Mutation trials on a minibinder against Tail protein

Target, Tail protein: MSNETDNVITLETPIKRGEQLINSVTLMKPNAGTLRGLSLASVANADVDALIKVLPRITSPSLTEQEVGALDLVDMVALAGKVVGFLSPASAQ

Starting binder: SNEEIEREKRKANRAADKLIKEYFEEIDKQADGEEAEILKRMIVRAIRKMAKKLIDRWVEKKLQ

Computed backbone of the complex, before any changes:
């Protein structure tokens, strides 16, 4: 419960979906199923192509690959940092 | 412009530093001593490597 807000990222540049704006996304910790078909090494190394494929699977609301590819730098770093952290031994969660 | 590029790089690096601080706080809740030190070094290395890689790629695209 208290850690839920630690996984919420507020986007500096909200994503537009028609008349609605996505101002923030919640990241979910990936599991083996989430990483199916992806190279764990590529995701852990923050390869952009791997991030574009994994972030849709672990964001709520679920971002599209196109939306991930269009993120501002600061927003991509914030989201990628959470992904890298989830895969690090430092994260016991 | 070059000023815009440097501004965005600073924002990205500050975002990485903020994440590192949050991970340090989380690690301190669950570990102490040598274990906490090891985990902190691992997360700093991972986050800074990630940030550098993403920033460098972004700068390269902006200069094309």
């Amino acid at each position: 419960m208290s850690n839920e807000t630690d996984n919420v990222i507020t986007l500096e540049t909200p994503i537009k979906r028609g008349e609605q704006l996505i101002n923030s996304v919640t990241l979910m910790k990936p599991n083996a199923g989430t990483l199916r078909g992806l190279s764990l090494a590529s995701v852990a190394n923050a390869d952009v192509d791997a991030l574009i494929k994994v972030l849709p699977r672990i964001t709520s609301p679920s971002l599209t690959e196109q939306e991930v590819g269009a993120l501002d730098l600061v927003d991509m770093v914030a989201l990628a940092g959470k992904v890298v952290g989830f895969l690090s031994p430092a994260s016991a969660q | 412009s070059n000023e815009e590029i440097e501004r965005e790089k600073r924002k990205a690096n500050r975002a990485a530093d903020k994440l590192i601080k949050e991970y340090f706080e989380e690690i301190d809740k669950q570990a102490d001593g040598e274990e906490a030190e090891i985990l902190k070094r691992m997360i700093v290395r991972a986050i800074r490597k990630m940030a550098k890689k993403l920033i460098d790629r972004w700068v390269e695209k902006k200069l094309q």

Every structure and binding effect described here was predicted by computation, and none was measured.

Trial 1 made the binder mutations E26N, M42W and L54S. The variant seemed, in the prediction, to bind far less strongly than the starting design. Binder L54, on helix 2, had rested against target L51, M76 and V77, while M42 met target P89 and E26 lay near the like-charged target D6. The variant could not be placed reliably. A polar serine facing a hydrophobic patch was a plausible cause, though it was not tested alone. The starting design remained the current lead.

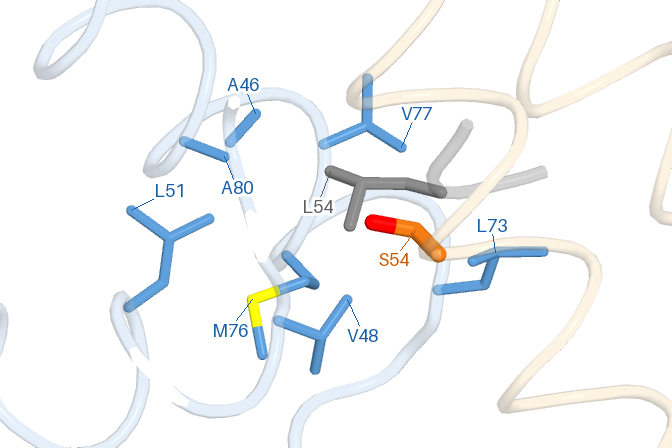
L54S among target L51, M76 and V77, with the old side chain gray, the new one orange and target residues blue. In every panel, a dashed line is a polar contact in that particular model; a bond that most other predictions lack is treated as absent in the text.

Trial 2 tried A15T, L19I and L54I. If the binder took these on, its engagement was expected to be preserved. T15 settled against target V74, V77 and A78, where alanine had only grazed the first two. However, I19 lost target K82 and I54 lost target L51. The gains and losses may have cancelled, and the mutations were not kept.

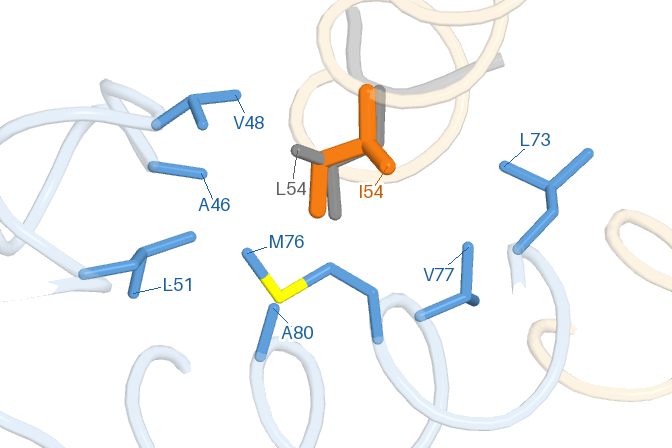
L54I with target L51, M76 and V77.

Trial 3 evaluated A15L, L39A and L54A, which together badly hurt predicted binding. No dependable bound structure emerged. The alanines shortened side chains that had reached target A90 and the L51, M76 and V77 patch, so lost packing was a likely explanation. The effect of A15L could not be separated.

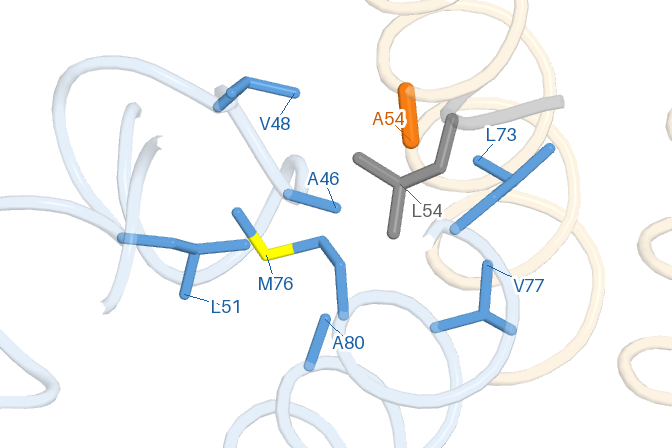
L54A facing target L51, M76 and V77.

In trial 4, when L19Y was introduced alone, predicted binding declined sharply. Binder L19, on helix 1, had fitted against target A78, G81 and K82, and the tyrosine variant found no convincing placement. Its rigid ring was probably too bulky to sit so close to the target helix.

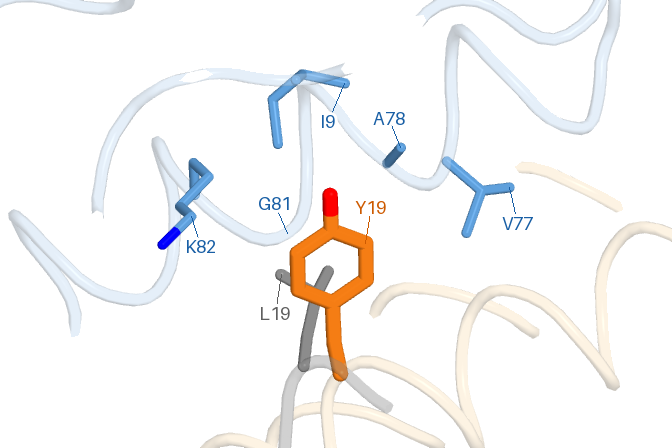
L19Y beside target A78, G81 and K82.

Trial 5 combined A12I, L39N and K53M, and the computed binding call was a large loss. Binder A12 had touched target L73, L39 had touched target A90, and K53 had made a hydrogen bond to the target's N45 backbone and a salt bridge with its D47. With the new arrangement uncertain, no single mutation could be blamed.

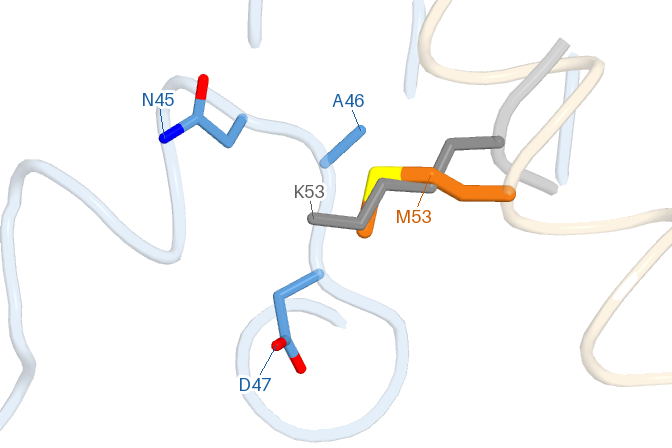
K53M near target N45, A46 and D47.

Trial 6 made I43P, and the modelled variant appeared to bind much more weakly than the current lead. Binder I43 had only brushed target G85, S88 and A90, yet the variant had no reliable bound position. Proline lacks the backbone hydrogen bond donor that a helix needs, so it probably disrupted helix 2.

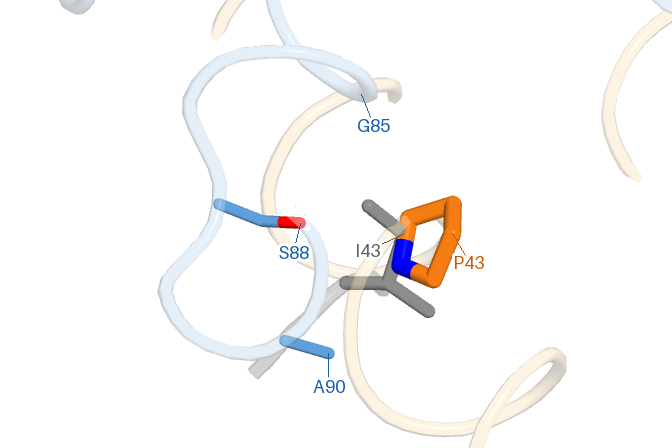
I43P near target G85, S88 and A90.

Trial 7 tried Q30D, L54V and I55V. With these in the binder, engagement was predicted to be severely impaired. Binder Q30 had skimmed target Q93, I55 had leaned on target L73, and L54 had covered the neighbouring hydrophobic patch. Trimming adjacent side chains while adding a charge may have been too much, but no trustworthy complex was available to show this.

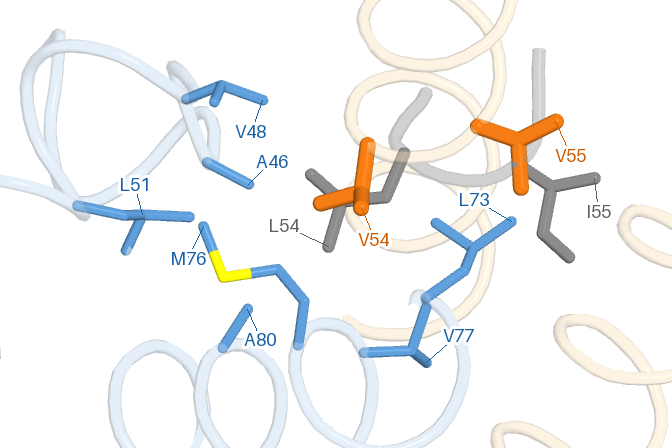
L54V and I55V with target L51, L73, M76 and V77.

Trial 8 evaluated L19M, K49R and L54V, which helped predicted binding. M19 kept the contacts with target A78, G81 and K82, R49 still only grazed target N45, and V54 held target M76 and V77 but lost L51. Elsewhere, binder Y23 gained a hydrogen bond to the target's G81 backbone and R57 gained a salt bridge with target D49. Against that, K53 lost its bridge to target D47 and E8 came near the like-charged target D72. The binder may have settled a little differently, though no one mutation could take the credit. This variant became the current lead.

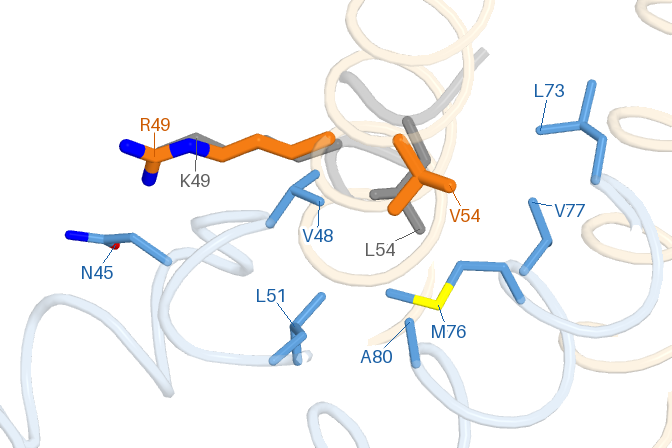
L54V and K49R with target N45, M76 and V77.

Trial 9 combined A46L, K53V and I55A, for which the predicted result was a large loss. Binder A46 had lightly met target V84, K53 had bonded to the target's N45 backbone, and I55 had contacted target L73. The variant did not dock convincingly. As in trial 7, a smaller residue at position 55 accompanied the loss, hinting that this contact mattered.

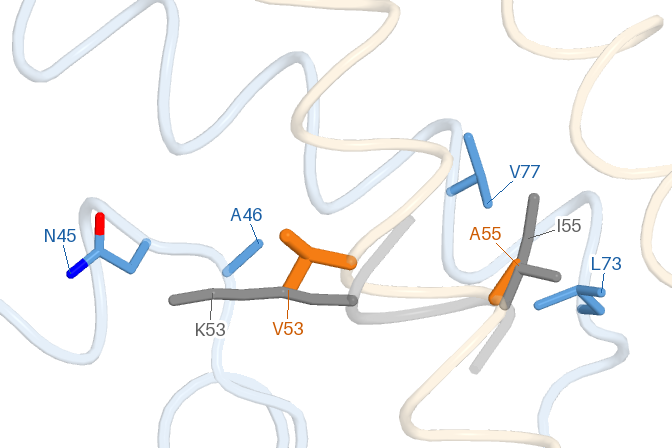
K53V and I55A with target N45, A46, L73 and V77.

Trial 10 made M19Q, L39A and V54A. In the model, this variant seemed to bind far less strongly than the current lead. The replaced residues had supplied hydrophobic contact around target G81, A90 and V77, respectively. Making one polar and shortening the others probably removed too much of it, although the new contacts could not be established.

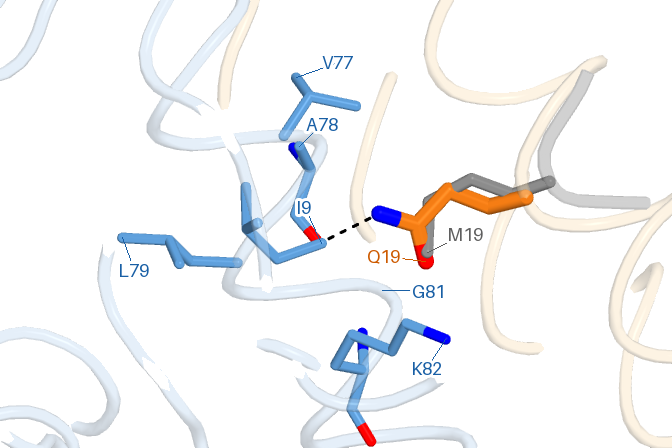
M19Q beside target A78, G81 and K82.

Trial 11 tried A12G, M19R and R57K. If the binder carried these, its engagement was expected to be greatly impaired. Binder A12 had met target L73, and R57 had met target V48 and D49. No clear binding geometry remained. Glycine may have loosened helix 1, and arginine at position 19 would have put positive charge beside target K82.

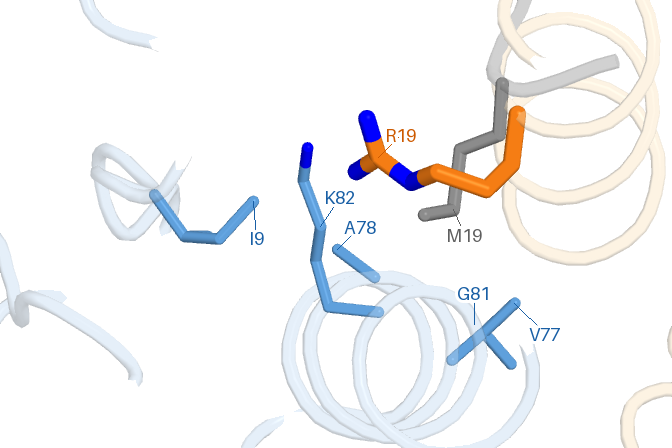
M19R beside target A78, G81 and K82.

Trial 12 evaluated M19I, E26A and M50L, which hurt computed binding greatly. I19 lost target A78, L50 lost target V77, and position 26 had no steady contact before or after. Binder Y23 lost its hydrogen bond to target G81, and I47 lost contact with the same glycine. A salt bridge gained between binder E22 and target K82 apparently could not offset the poorer fit along this helix.

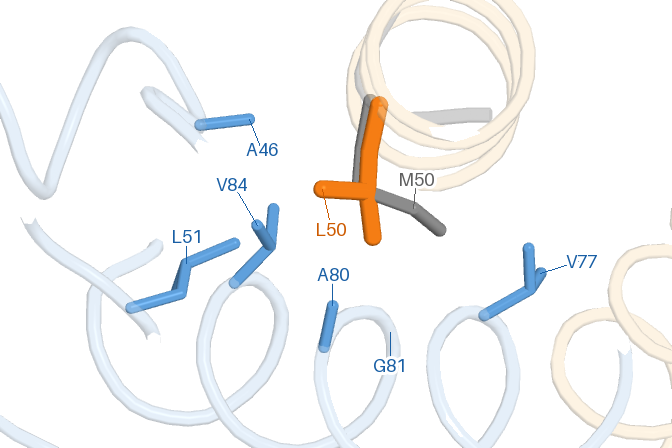
M50L among target A46, V77, A80 and V84.

In trial 13, when E8W, M19D and M50Q entered the current lead, predicted binding fell steeply. E8W removed a negative charge near target D72, but the other mutations put charged or polar groups where methionines had lain against the target helix. The variant had no dependable placement, perhaps because such groups are costly to bury.

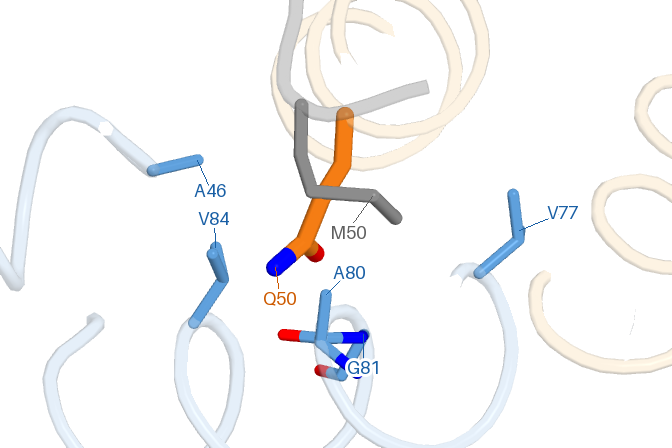
M50Q, laid onto the earlier design's pose, with target A46, V77, A80 and V84.

Trial 14 combined E26Q, Q30N and M50L, and the computed call was a large loss of binding. Binder E26 had lacked a steady partner, Q30 had rested on target Q93, and M50 had spanned target A46, V77, A80 and V84. The new contacts were unresolved. M50L had now appeared in two large losses, suggesting that methionine's reach mattered, though neither trial isolated it.

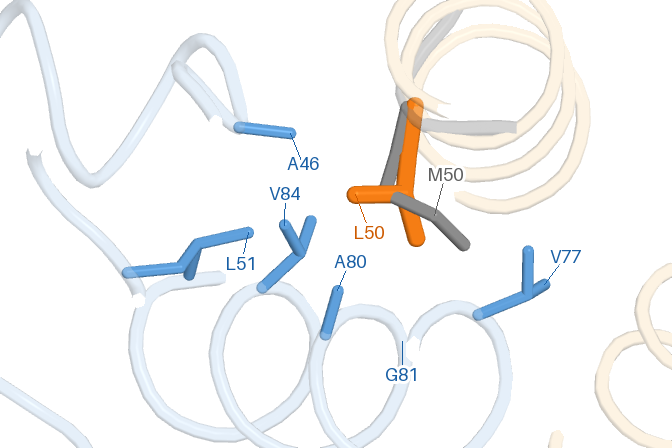
M50L with target A46, V77, A80 and V84.

Trial 15 made K53E alone, and the variant appeared, by prediction, to bind much less strongly than the current lead. Lysine's hydrogen bond to the target's N45 backbone disappeared, and glutamate only skimmed target N45 through V48. Binder E8 no longer sat near target D72, but the new negative charge beside target D47 probably cost more.

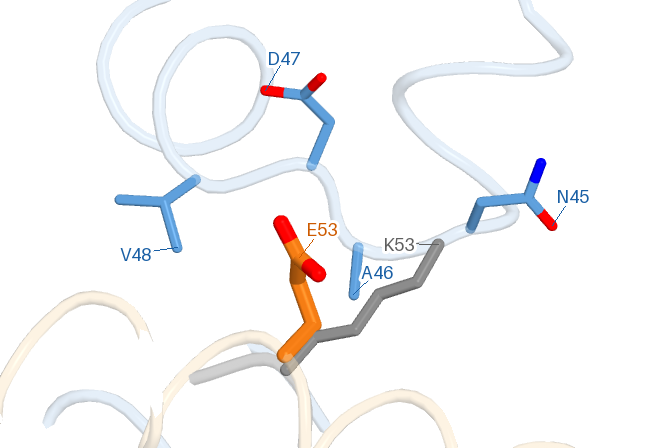
K53E near target N45, A46, D47 and V48.

Trial 16 tried R57H. With this mutation, the binder's engagement was predicted to be enhanced. Histidine kept the contact with target V48 and gave up the salt bridge with target D49, while binder K53 regained its bridge to target D47. A compact ring may have suited V48 and let the nearby lysine settle. R57H was carried forward.

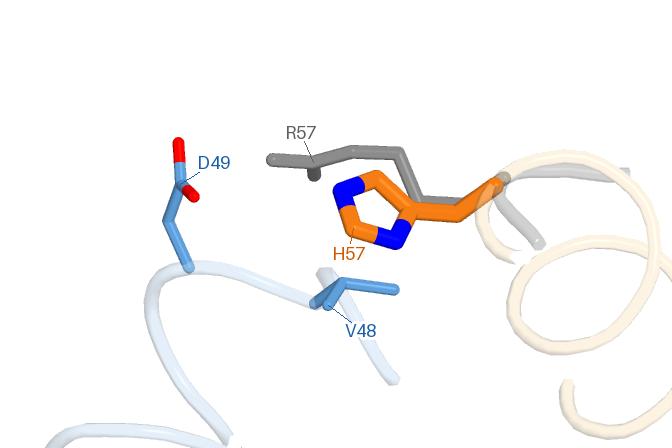
R57H with target V48 and D49.

Trial 17 evaluated E8K, A15L and H57W, which together helped predicted binding. K8 turned a like-charge pairing with target D72 into a salt bridge. L15 lay against target V74, V77 and A78, where alanine had scarcely reached V74, and W57 extended from target V48 to G69. Binder Q30 also gained a hydrogen bond to the target's A90 backbone. Each mutation could plausibly have contributed, and all three joined the current lead.

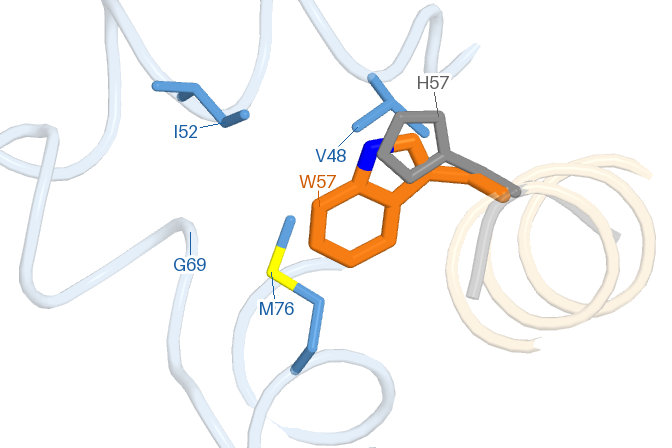
H57W with target V48, I52, G69 and M76.

In trial 18, when K53L was introduced, predicted binding held steady. Leucine lost the hydrogen bond to target N45 and the salt bridge with target D47, while binder R49 shifted its own N45 hydrogen bond to the backbone, perhaps compensating. This suggested that K53E had suffered more from its negative charge than from losing lysine. K53L was not kept.

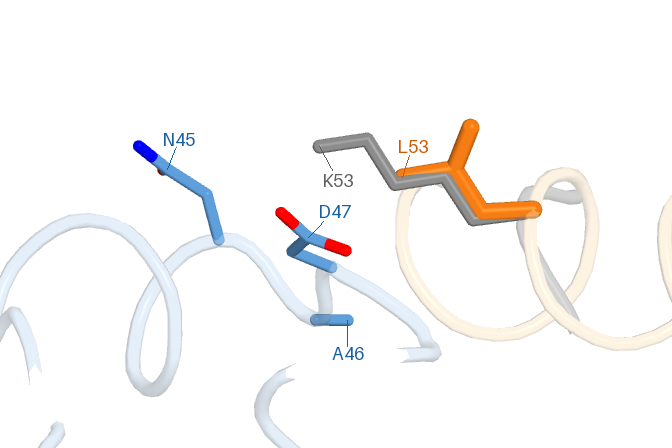
K53L near target N45, A46 and D47.

The best design came from trial 17. It carried E8K, A15L, L19M, K49R, L54V and R57W relative to the start, and was predicted to bind far better.

Final binder: SNEEIERKKRKANRLADKMIKEYFEEIDKQADGEEAEILKRMIVRAIRRMAKKVIDWWVEKKLQ

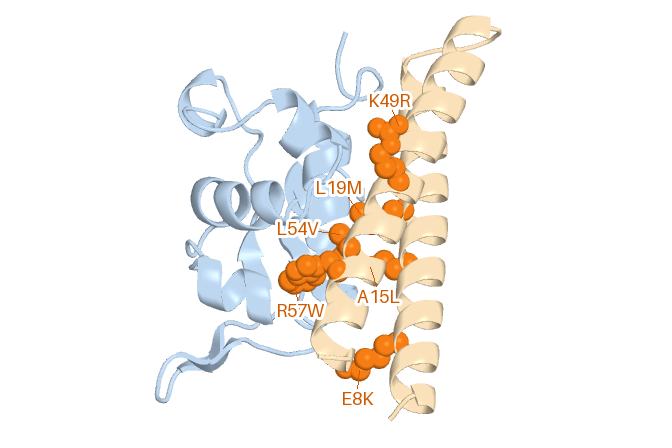
The final complex, with the target pale blue, the binder pale orange and side chains that differ from the start as orange spheres.

For this target, the predictions favored hydrophobic cover along its helix from L73 to G85. Binder A12, L15, M19 and Y23 supplied it from helix 1, and I47, M50, V54, I55 and W58 from helix 2. Flexible methionines appeared to suit positions 19 and 50, which faced small alanine and glycine residues, while position 54 accommodated leucine, isoleucine or valine. At the edges, the favored design placed an aromatic ring at position 57 against target V48, kept L39 and M42 on the target's P89 and A90 loop, and paired K8 and K11 with target D72 and E12. Position 53 accepted lysine or leucine.

The clearest things to avoid, each tested alone, were tyrosine at binder position 19, proline at 43 and glutamate at 53. Combined mutations gave less certain evidence against polar or charged residues at 19 and 50, leucine at 50, alanine or serine at 54, and replacing L39 or I55 with smaller or more polar side chains.